A leucine sits in the middle of a largely hydrophobic loop on a DUF961 domain-containing protein from Collinsella, with a proline two residues before it and two aspartates farther along. This loop and the neighboring strands form the site for a nanobody binder. All structures and outcomes here come from computational prediction, and real binding may differ.

Target: MAYKLDLNGHRFFLAGNSIAYEYDRATNQRTDKIEGVRFDVVDLQNGYEHLNVLVAGAPTLLFDPDNDEIPTGTEVVFTNLNARPYVGRNGRIAVTASADACRLANQQRGKE

Starting nanobody: EVQLVESGGGLVQAGGSLRLSCVASGIEFISFYLAWYRQPPGNERDWVATIGPRSTFYADSVKGRFTVSRDNAKNTLYLQMNSLEPEDTATYYCWDNAYAIWGQGTLVTVSS

The two are predicted to dock like this:
């Protein structure tokens, strides 16, 4: 029986984003078929641990990973975030995560 | 207030061309990744194209026929559609990823 992590109420700062490409398992090579965007986020309620979240579909990044610097404290919000633990290649517990969407949280911060 | 306004839709014969525009207002053009989507009658919204500051991405169904471009001085996103087919009939929407907002849409009808 697989367990889901309860991340309700967690806040995330964006550390990076990149285009996710599909891999051909038979050849162990990256294809040119786009899987979506991977968001590398810092979980503010889990010791600032990183979480890598796949948003499948369009390759619509928030920042250019090669040329843009992400401002410190850039908060993001996910739609339907799912996270599950698994045993990684090194034998340690890791987390796989996905979401339906990822957006900037600036509309929720109020005026300064 | 941030708004996206699409225009340039209309009725066109198969094999024809059409250029769509999307004008942003209420902010300067600050998002680096913008997209076109389309919704065929009675169907779900499908991704068409994405433009970043230095990259473009296209759905397989439109590659070689559609070109996405932008004019940052005019806060405008464009979609040049060539070799139109009846299957391209849809309401076309622009999307600003950073603000998670849609335009109102512009209808394109391609007759055979």
């Amino acid at each position: 029986m697989a367990y889901k992590l309860d991340l309700n109420g967690h806040r995330f700062f964006l550390a990076g984003n990149s285009i996710a490409y599909e891999y051909d398992r038979a050849t162990n090579q990256r294809t040119d078929k786009i899987e979506g965007v991977r968001f590398d986020v810092v979980d503010l309620q889990n010791g600032y641990e990183h979480l890598n979240v796949l948003v499948a579909g369009a390759p619509t990044l928030l920042f250019d990973p090669d040329n843009d610097e992400i401002p410190t404290g850039t908060e993001v919000v996910f739609t339907n975030l799912n996270a599950r633990p698994y045993v990684g290649r090194n034998g340690r517990i890791a987390v796989t995560a996905s979401a339906d969407a990822c957006r900037l949280a600036n509309q929720q911060r109020g005026k300064e | 207030e941030v708004q996206l306004v699409e225009s340039g839709g209309g009725l066109v014969q198969a094999g024809g061309s059409l250029r769509l525009s999307c004008v942003a207002s209420g902010i300067e053009f600050i998002s680096f990744y913008l997209a076109w989507y389309r919704q065929p009658p009675g169907n779900e919204r499908d991704w068409v194209a994405t433009i970043g500051p230095r990259s473009t991405f296209y759905a397989d169904s439109v590659k070689g026929r559609f070109t996405v471009s932008r004019d940052n001085a005019k806060n405008t996103l464009y979609l040049q559609m060539n070799s139109l087919e009846p299957e391209d009939t849809a309401t076309y929407y622009c999307w600003d990823n950073a603000y998670a907002i849609w335009g109102q849409g512009t209808l394109v009808t391609v007759s055979s």

Numbering is sequential along each chain, not by an antibody scheme. The central leucine is the target's L61, and all mutations are in the binder.

## Mutant 1: position 97

We begin with N to I at position 97, in CDR3. The asparagine rests on the target's T60 and hydrogen bonds to the backbone of T60 and L61. Relative to the starting design, the mutation makes a poorer predicted binder. No reliable pose emerges, plausibly because isoleucine's side chain cannot form those hydrogen bonds.

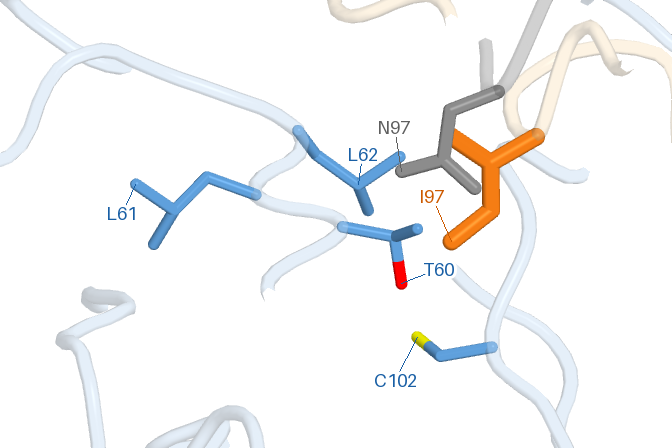
N to I at position 97 beside T60, L61 and L62, with the old side chain gray, the new one orange and target residues blue. These views use one predicted model apiece and draw its polar contacts as dashes; the text goes by what most predictions agree on, which may be fewer bonds.

## Mutant 2: position 57

F to N at position 57 replaces a CDR2 ring lying against the target's I19, I34 and P59. This mutant is predicted to bind far less tightly than the starting design. Its placement is uncertain, but a small polar amide seems a poor cover for three nonpolar residues.

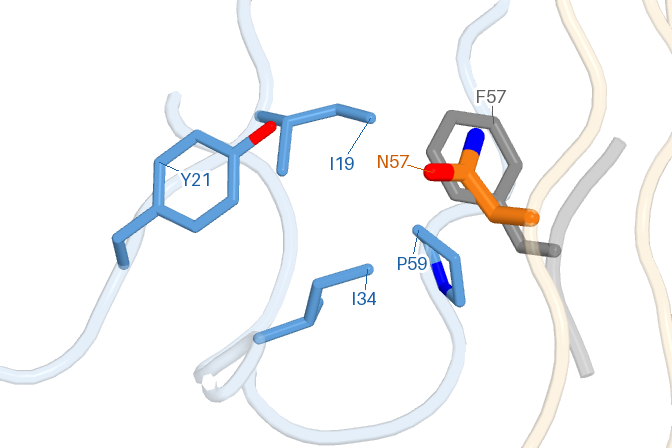
F to N at position 57, with the target's I19, Y21, I34 and P59.

## Mutant 3: position 98

A to V at position 98 enlarges a CDR3 residue that touches the target's L104. With this change, binding is expected to be compromised. There is no dependable pose to inspect, though a branched side chain may crowd the spot.

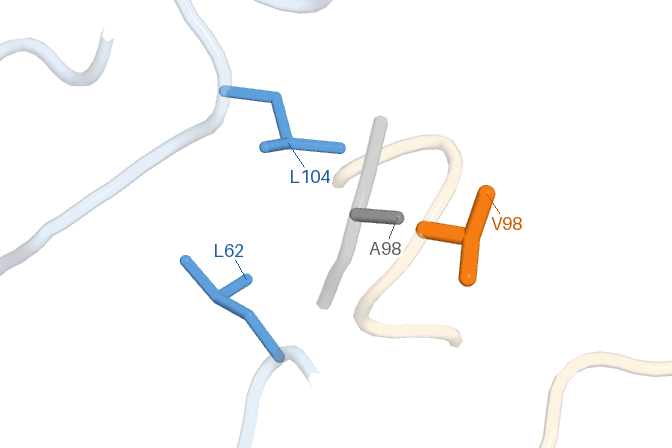
A to V at position 98, with the target's L62 and L104.

## Mutant 4: positions 33 and 54

Y to Q at position 33 comes with R to I at position 54. The CDR1 tyrosine contacts the target's L61 and D64, while the CDR2 arginine touches N67 and forms salt bridges with D64 and D68. The predicted effect is strongly unfavorable, and the binder finds no convincing placement. Losing the ring, the charge or both could be responsible.

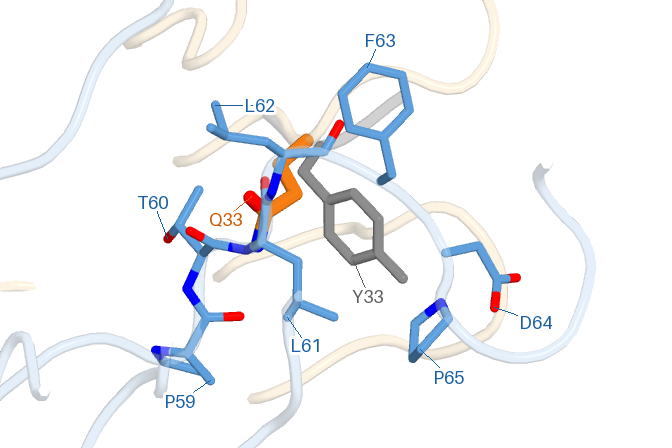
Y to Q at position 33, overlaid on the earlier design's pose, with target residues P59 to P65.

## Mutant 5: positions 32 and 33

Here CDR1 receives F to W at position 32 and Y to W at position 33. The phenylalanine only grazes the target's D68, and the tyrosine lies on L61 and D64. Predicted binding is lower than for the starting design. The pose is unresolved; two adjacent tryptophans may be too bulky, but neither can be singled out.

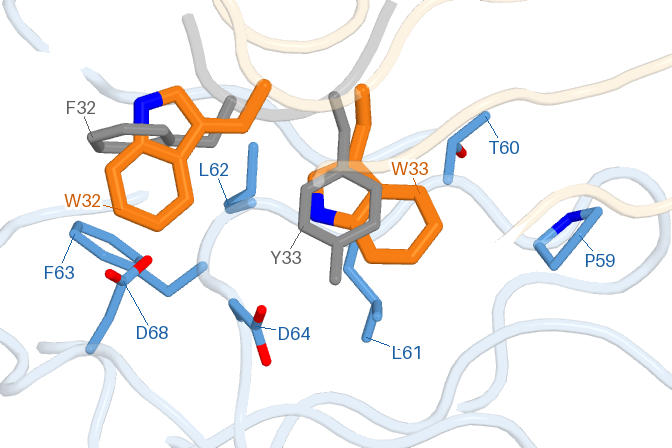
F to W at position 32 and Y to W at position 33, with the target's P59 to D64 and D68.

## Mutant 6: positions 32 and 99

F to R at position 32 accompanies Y to H at position 99, in CDR3. The old rings merely brush the target's D68 and Q107, respectively. The pair makes a far better predicted binder, and both mutations are carried forward.

R32 lightly touches the target's L62 and L104, and H99 has no consistent partner. These contacts do not explain the gain, nor can either mutation take sole credit.

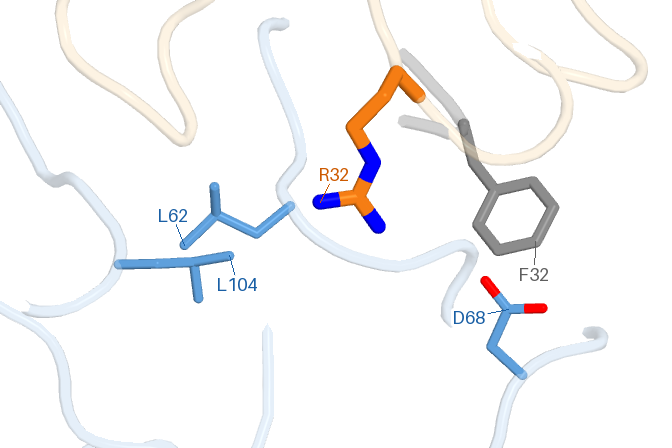
F to R at position 32, with the target's L62, D68 and L104.

## Mutant 7: position 34

L to A at position 34 shortens a CDR1 residue with no regular target contact. The mutant is predicted to bind less tightly than the best design so far.

The alanine makes no steady contact either. The binder's P53 and R54 gain contacts with the target's D64 and N67, but its A98 loses both packing and a backbone hydrogen bond with the target's L104. The leucine may support the binding loops from within.

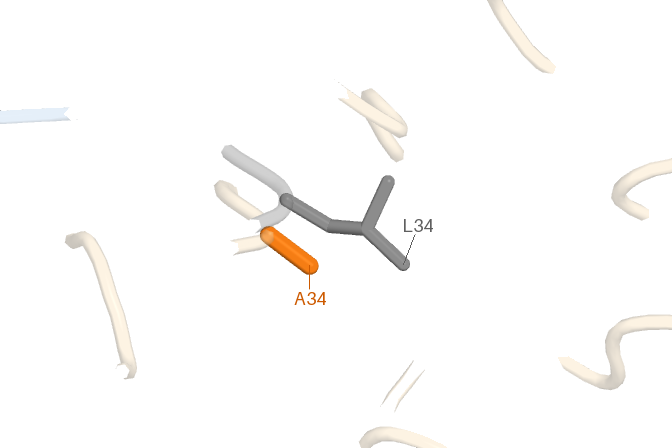
L to A at position 34, with no target residue close enough to draw.

## Mutant 8: positions 32 and 33

R to F at position 32 restores the original residue, alongside Y to N at position 33. The arginine skims the target's L62 and L104, and the tyrosine rests on L61 and D64. Binding is expected to be severely compromised. No trustworthy pose results, and the cost of reverting cannot be separated from that of losing the tyrosine ring.

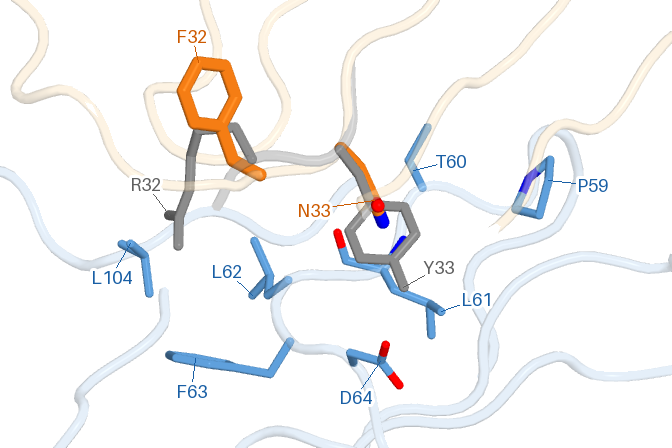
R to F at position 32 and Y to N at position 33, overlaid on the earlier design's pose, with the target's P59 to D64 and L104.

## Mutant 9: position 57

F to Y at position 57 adds a hydroxyl to the ring on the target's I19, I34 and P59. The predicted effect is favorable, and the mutation is kept.

Tyrosine retains all three contacts, and the binder's Y33 now also reaches the target's F63. The hydroxyl has no evident hydrogen bond partner, so the benefit may come from a subtle change in seating.

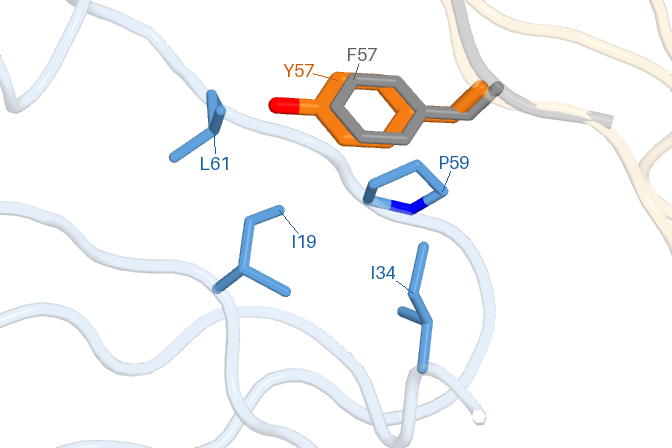
F to Y at position 57, with the target's I19, I34, P59 and L61.

## Mutant 10: position 33

Y to F at position 33 removes the hydroxyl from a ring now spanning the target's L61, L62, F63 and D64. Predicted binding holds steady, and the tyrosine stays. Phenylalanine touches the same four residues, suggesting that the ring does the work.

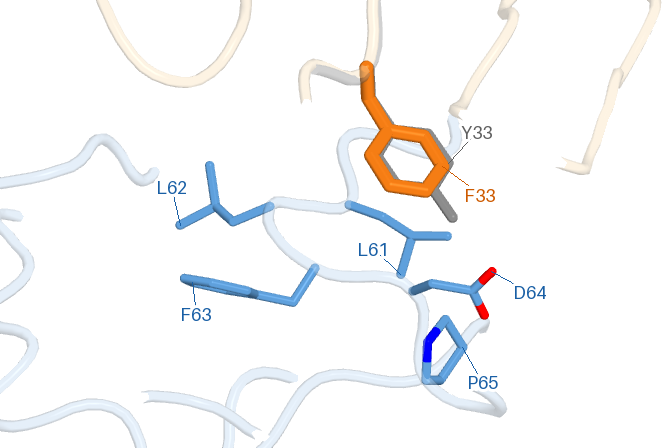
Y to F at position 33, with target residues L61 to P65.

## Mutant 11: positions 32 and 57

R to K at position 32 is paired with Y to I at position 57. The arginine grazes the target's L104, and the tyrosine covers I19, I34 and P59. Relative to the best design so far, this makes a much poorer predicted binder.

K32 forms a salt bridge with the target's D68, but the binder's R54 loses its own. I57 reaches only P59. The binder's T50 also loses contact with the target's P59, and its A98 loses the hydrogen bond to L104. Reduced hydrophobic coverage may contribute, though the mutations are not separated.

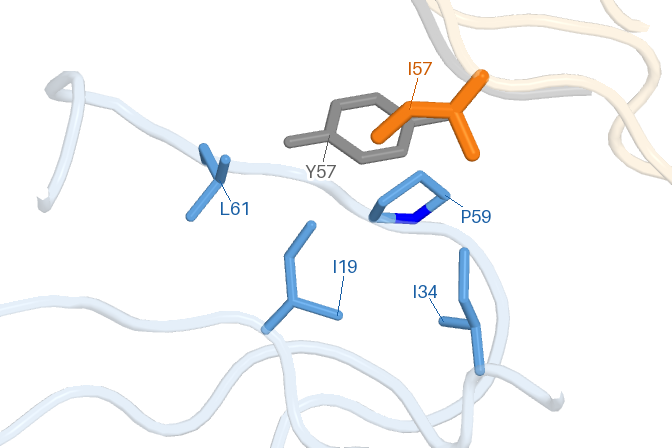
Y to I at position 57, with the target's I19, I34, P59 and L61.

## Mutant 12: positions 33 and 98

Y to W at position 33 joins A to Y at position 98. The old tyrosine spans the target's L61 to D64, and the alanine sits against L104, bonded backbone to backbone. This mutant is predicted to bind far less tightly than the best design so far. It cannot be placed with confidence, perhaps because one or both larger rings crowd the interface.

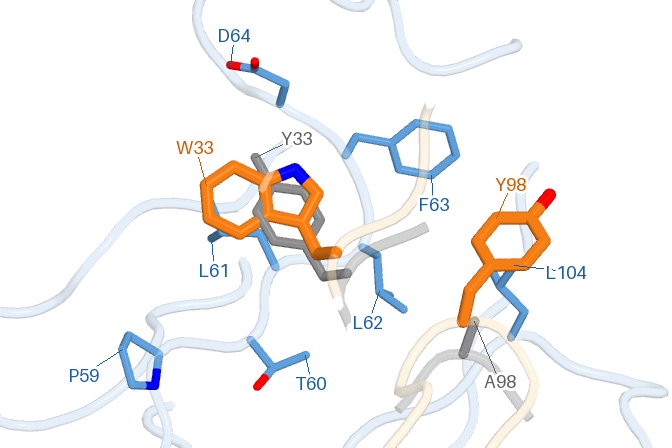
Y to W at position 33 and A to Y at position 98, with the target's P59 to D64 and L104.

## Mutant 13: position 99

H to R at position 99 replaces a histidine that now leans on the target's Q107. Binding is expected to improve, so the arginine is carried forward.

R99 makes only glancing contact with the target's R103, hardly an explanation in itself. The binder's N97, however, gains a hydrogen bond to the backbone of the target's P59, so CDR3 may settle into a better position.

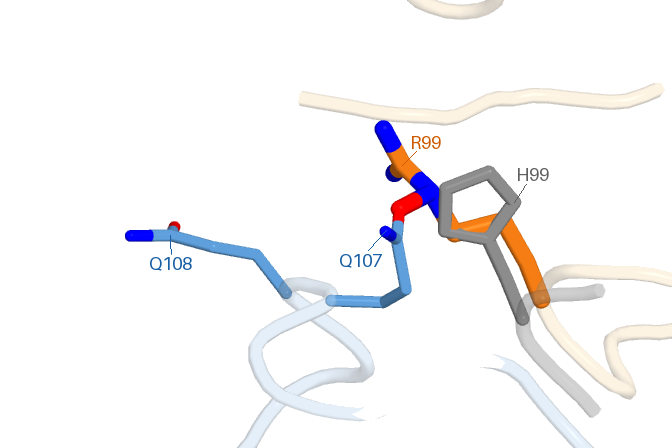
H to R at position 99, with the target's Q107 and Q108.

## Mutant 14: position 57

Y to W at position 57 enlarges the ring that now touches the target's I19, I34, P59 and L61. The predicted effect is strongly unfavorable.

Tryptophan keeps the first three contacts but misses L61. The binder's T50 and N97 gain hydrogen bonds to the target's T60, while its N97, Y33 and R54 lose their respective links to P59, L62 and D68. The double ring seems to shift the whole interface.

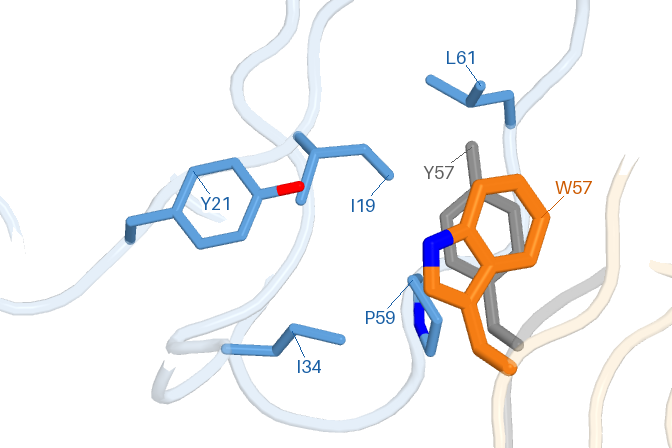
Y to W at position 57, with the target's I19, Y21, I34, P59 and L61.

## Mutant 15: positions 33 and 99

Y to I at position 33 comes with R to S at position 99. The tyrosine covers the target's L61 to D64, and the arginine brushes R103. Predicted binding is much lower than for the best design so far.

I33 reaches only the target's L61 and F63, and S99 grazes Q107. The binder's R54 trades both salt bridges for hydrogen bonds to the target's D64 and N67. Losing the ring may unsettle CDR2, though the serine could contribute too.

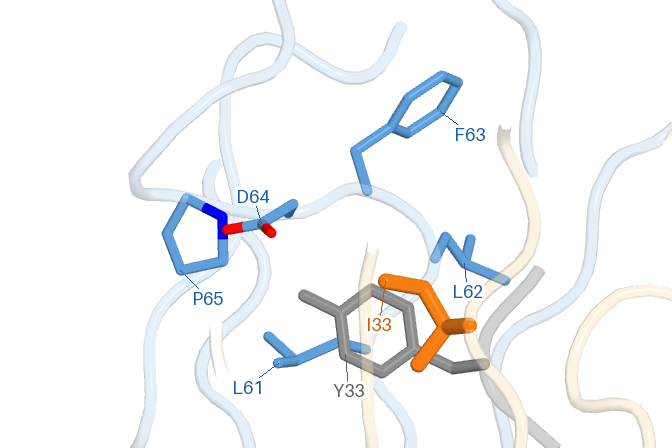
Y to I at position 33, with target residues L61 to P65.

## Mutant 16: position 33

Y to F at position 33 returns, now with R99 in the binder. The tyrosine still spans the target's L61 to D64. The mutation makes an equivalent predicted binder and is not adopted. All four contacts persist, although the binder's N97 loses its bond to the target's P59. Again the hydroxyl looks dispensable.

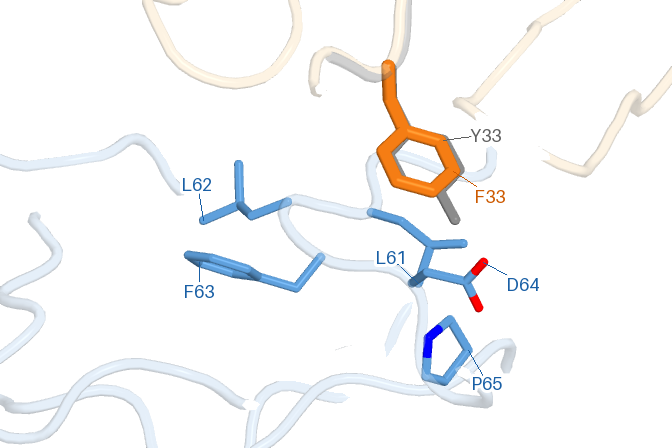
Y to F at position 33, shown against the target's L61 to P65.

## Mutant 17: positions 33 and 101

Y to M at position 33 accompanies I to L at position 101, in CDR3. The tyrosine lies along the target's L61 to D64, whereas the isoleucine has no stable partner. The mutant is expected to bind less tightly than the best design so far.

M33 retains all four contacts, and L101 just reaches the target's G110. Yet the binder's R54 loses both salt bridges, contacting the target's D64 and D66 in other ways. A flexible chain may brace this region less well than a ring, but the leucine's share is unknown.

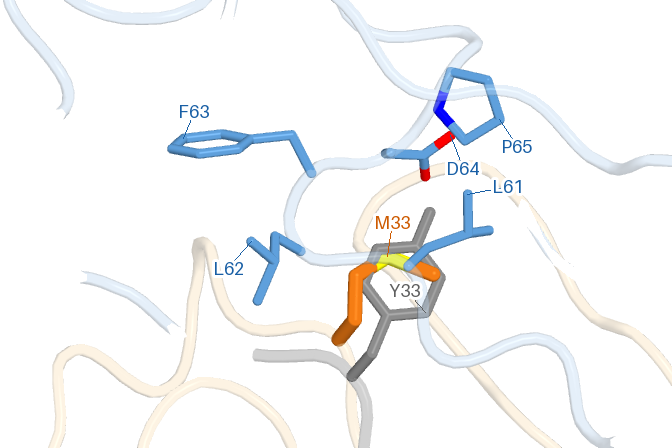
Y to M at position 33, with target residues L61 to P65.

## Mutant 18: position 98

A to P at position 98 alters the residue that packs and hydrogen bonds with the target's L104. Binding is expected to be badly compromised.

P98 loses both interactions and makes a backbone hydrogen bond to the target's Q107 instead, while the binder's Y33 slips off the target's L62. Proline lacks a backbone NH and restricts the loop's shape, either of which could disrupt the pairing with L104.

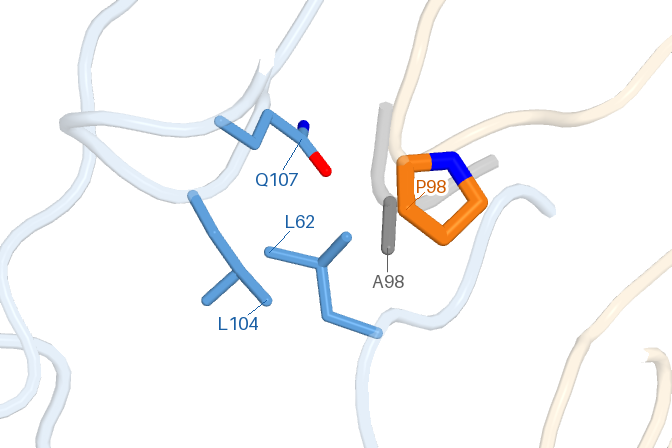
A to P at position 98, with the target's L62, L104 and Q107.

## Mutant 19: position 33

Y to D at position 33 replaces the ring along the target's L61 to D64 with a short acid. The predicted effect is strongly unfavorable, with no credible pose. Aspartate would probably leave the hydrophobic stretch uncovered and repel the target's D64.

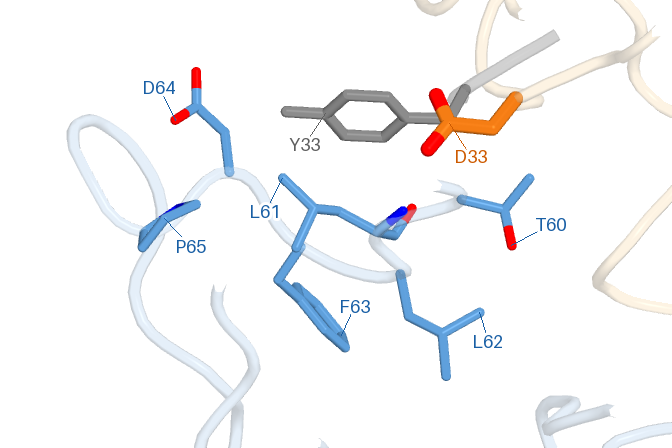
Y to D at position 33, with target residues T60 to P65.

## What the target wants

The best design overall is mutant 13, predicted to bind far better than the start. It carries F to R at position 32, F to Y at position 57 and Y to R at position 99.

Final nanobody: EVQLVESGGGLVQAGGSLRLSCVASGIEFISRYLAWYRQPPGNERDWVATIGPRSTYYADSVKGRFTVSRDNAKNTLYLQMNSLEPEDTATYYCWDNARAIWGQGTLVTVSS

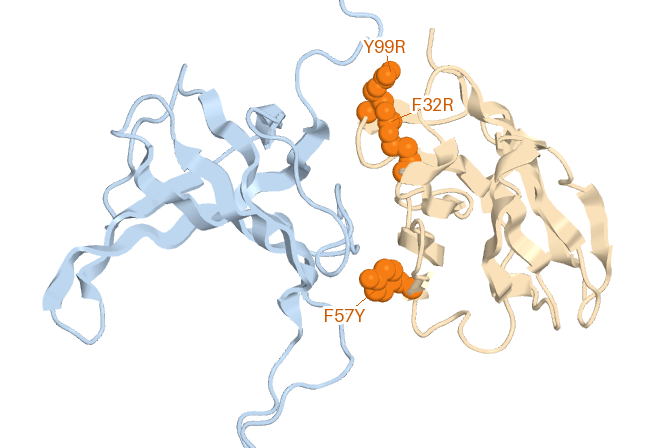
The final complex, with the target pale blue, the binder pale orange and the side chains that differ from the start as orange spheres.

The predictions favor two single aromatic rings on the binder. Position 33 takes tyrosine or phenylalanine over the target's L61 to D64. Position 57 does best with tyrosine against the target's I19, I34, P59 and L61. Every mutant with tryptophan or a nonaromatic residue at either position fares worse, though many carry a second mutation.

In CDR3, the predictions favor asparagine at 97 to bond with the target loop's backbone, and alanine at 98 to fit against the target's L104, where valine and proline are best avoided. The binder's R54 complements the target's D64 and D68, although it is never mutated alone. Its Y37, W47 and T50 add packing around the target's A58 and P59, and its A100 rests on R103.

At the margins, the predictions favor keeping the binder's L34 and its arginines at 32 and 99. These residues touch the target little or not at all, and the benefit of R32 is never isolated. The changes to avoid most are those that disturb the two rings or the backbone hydrogen bonds of CDR3.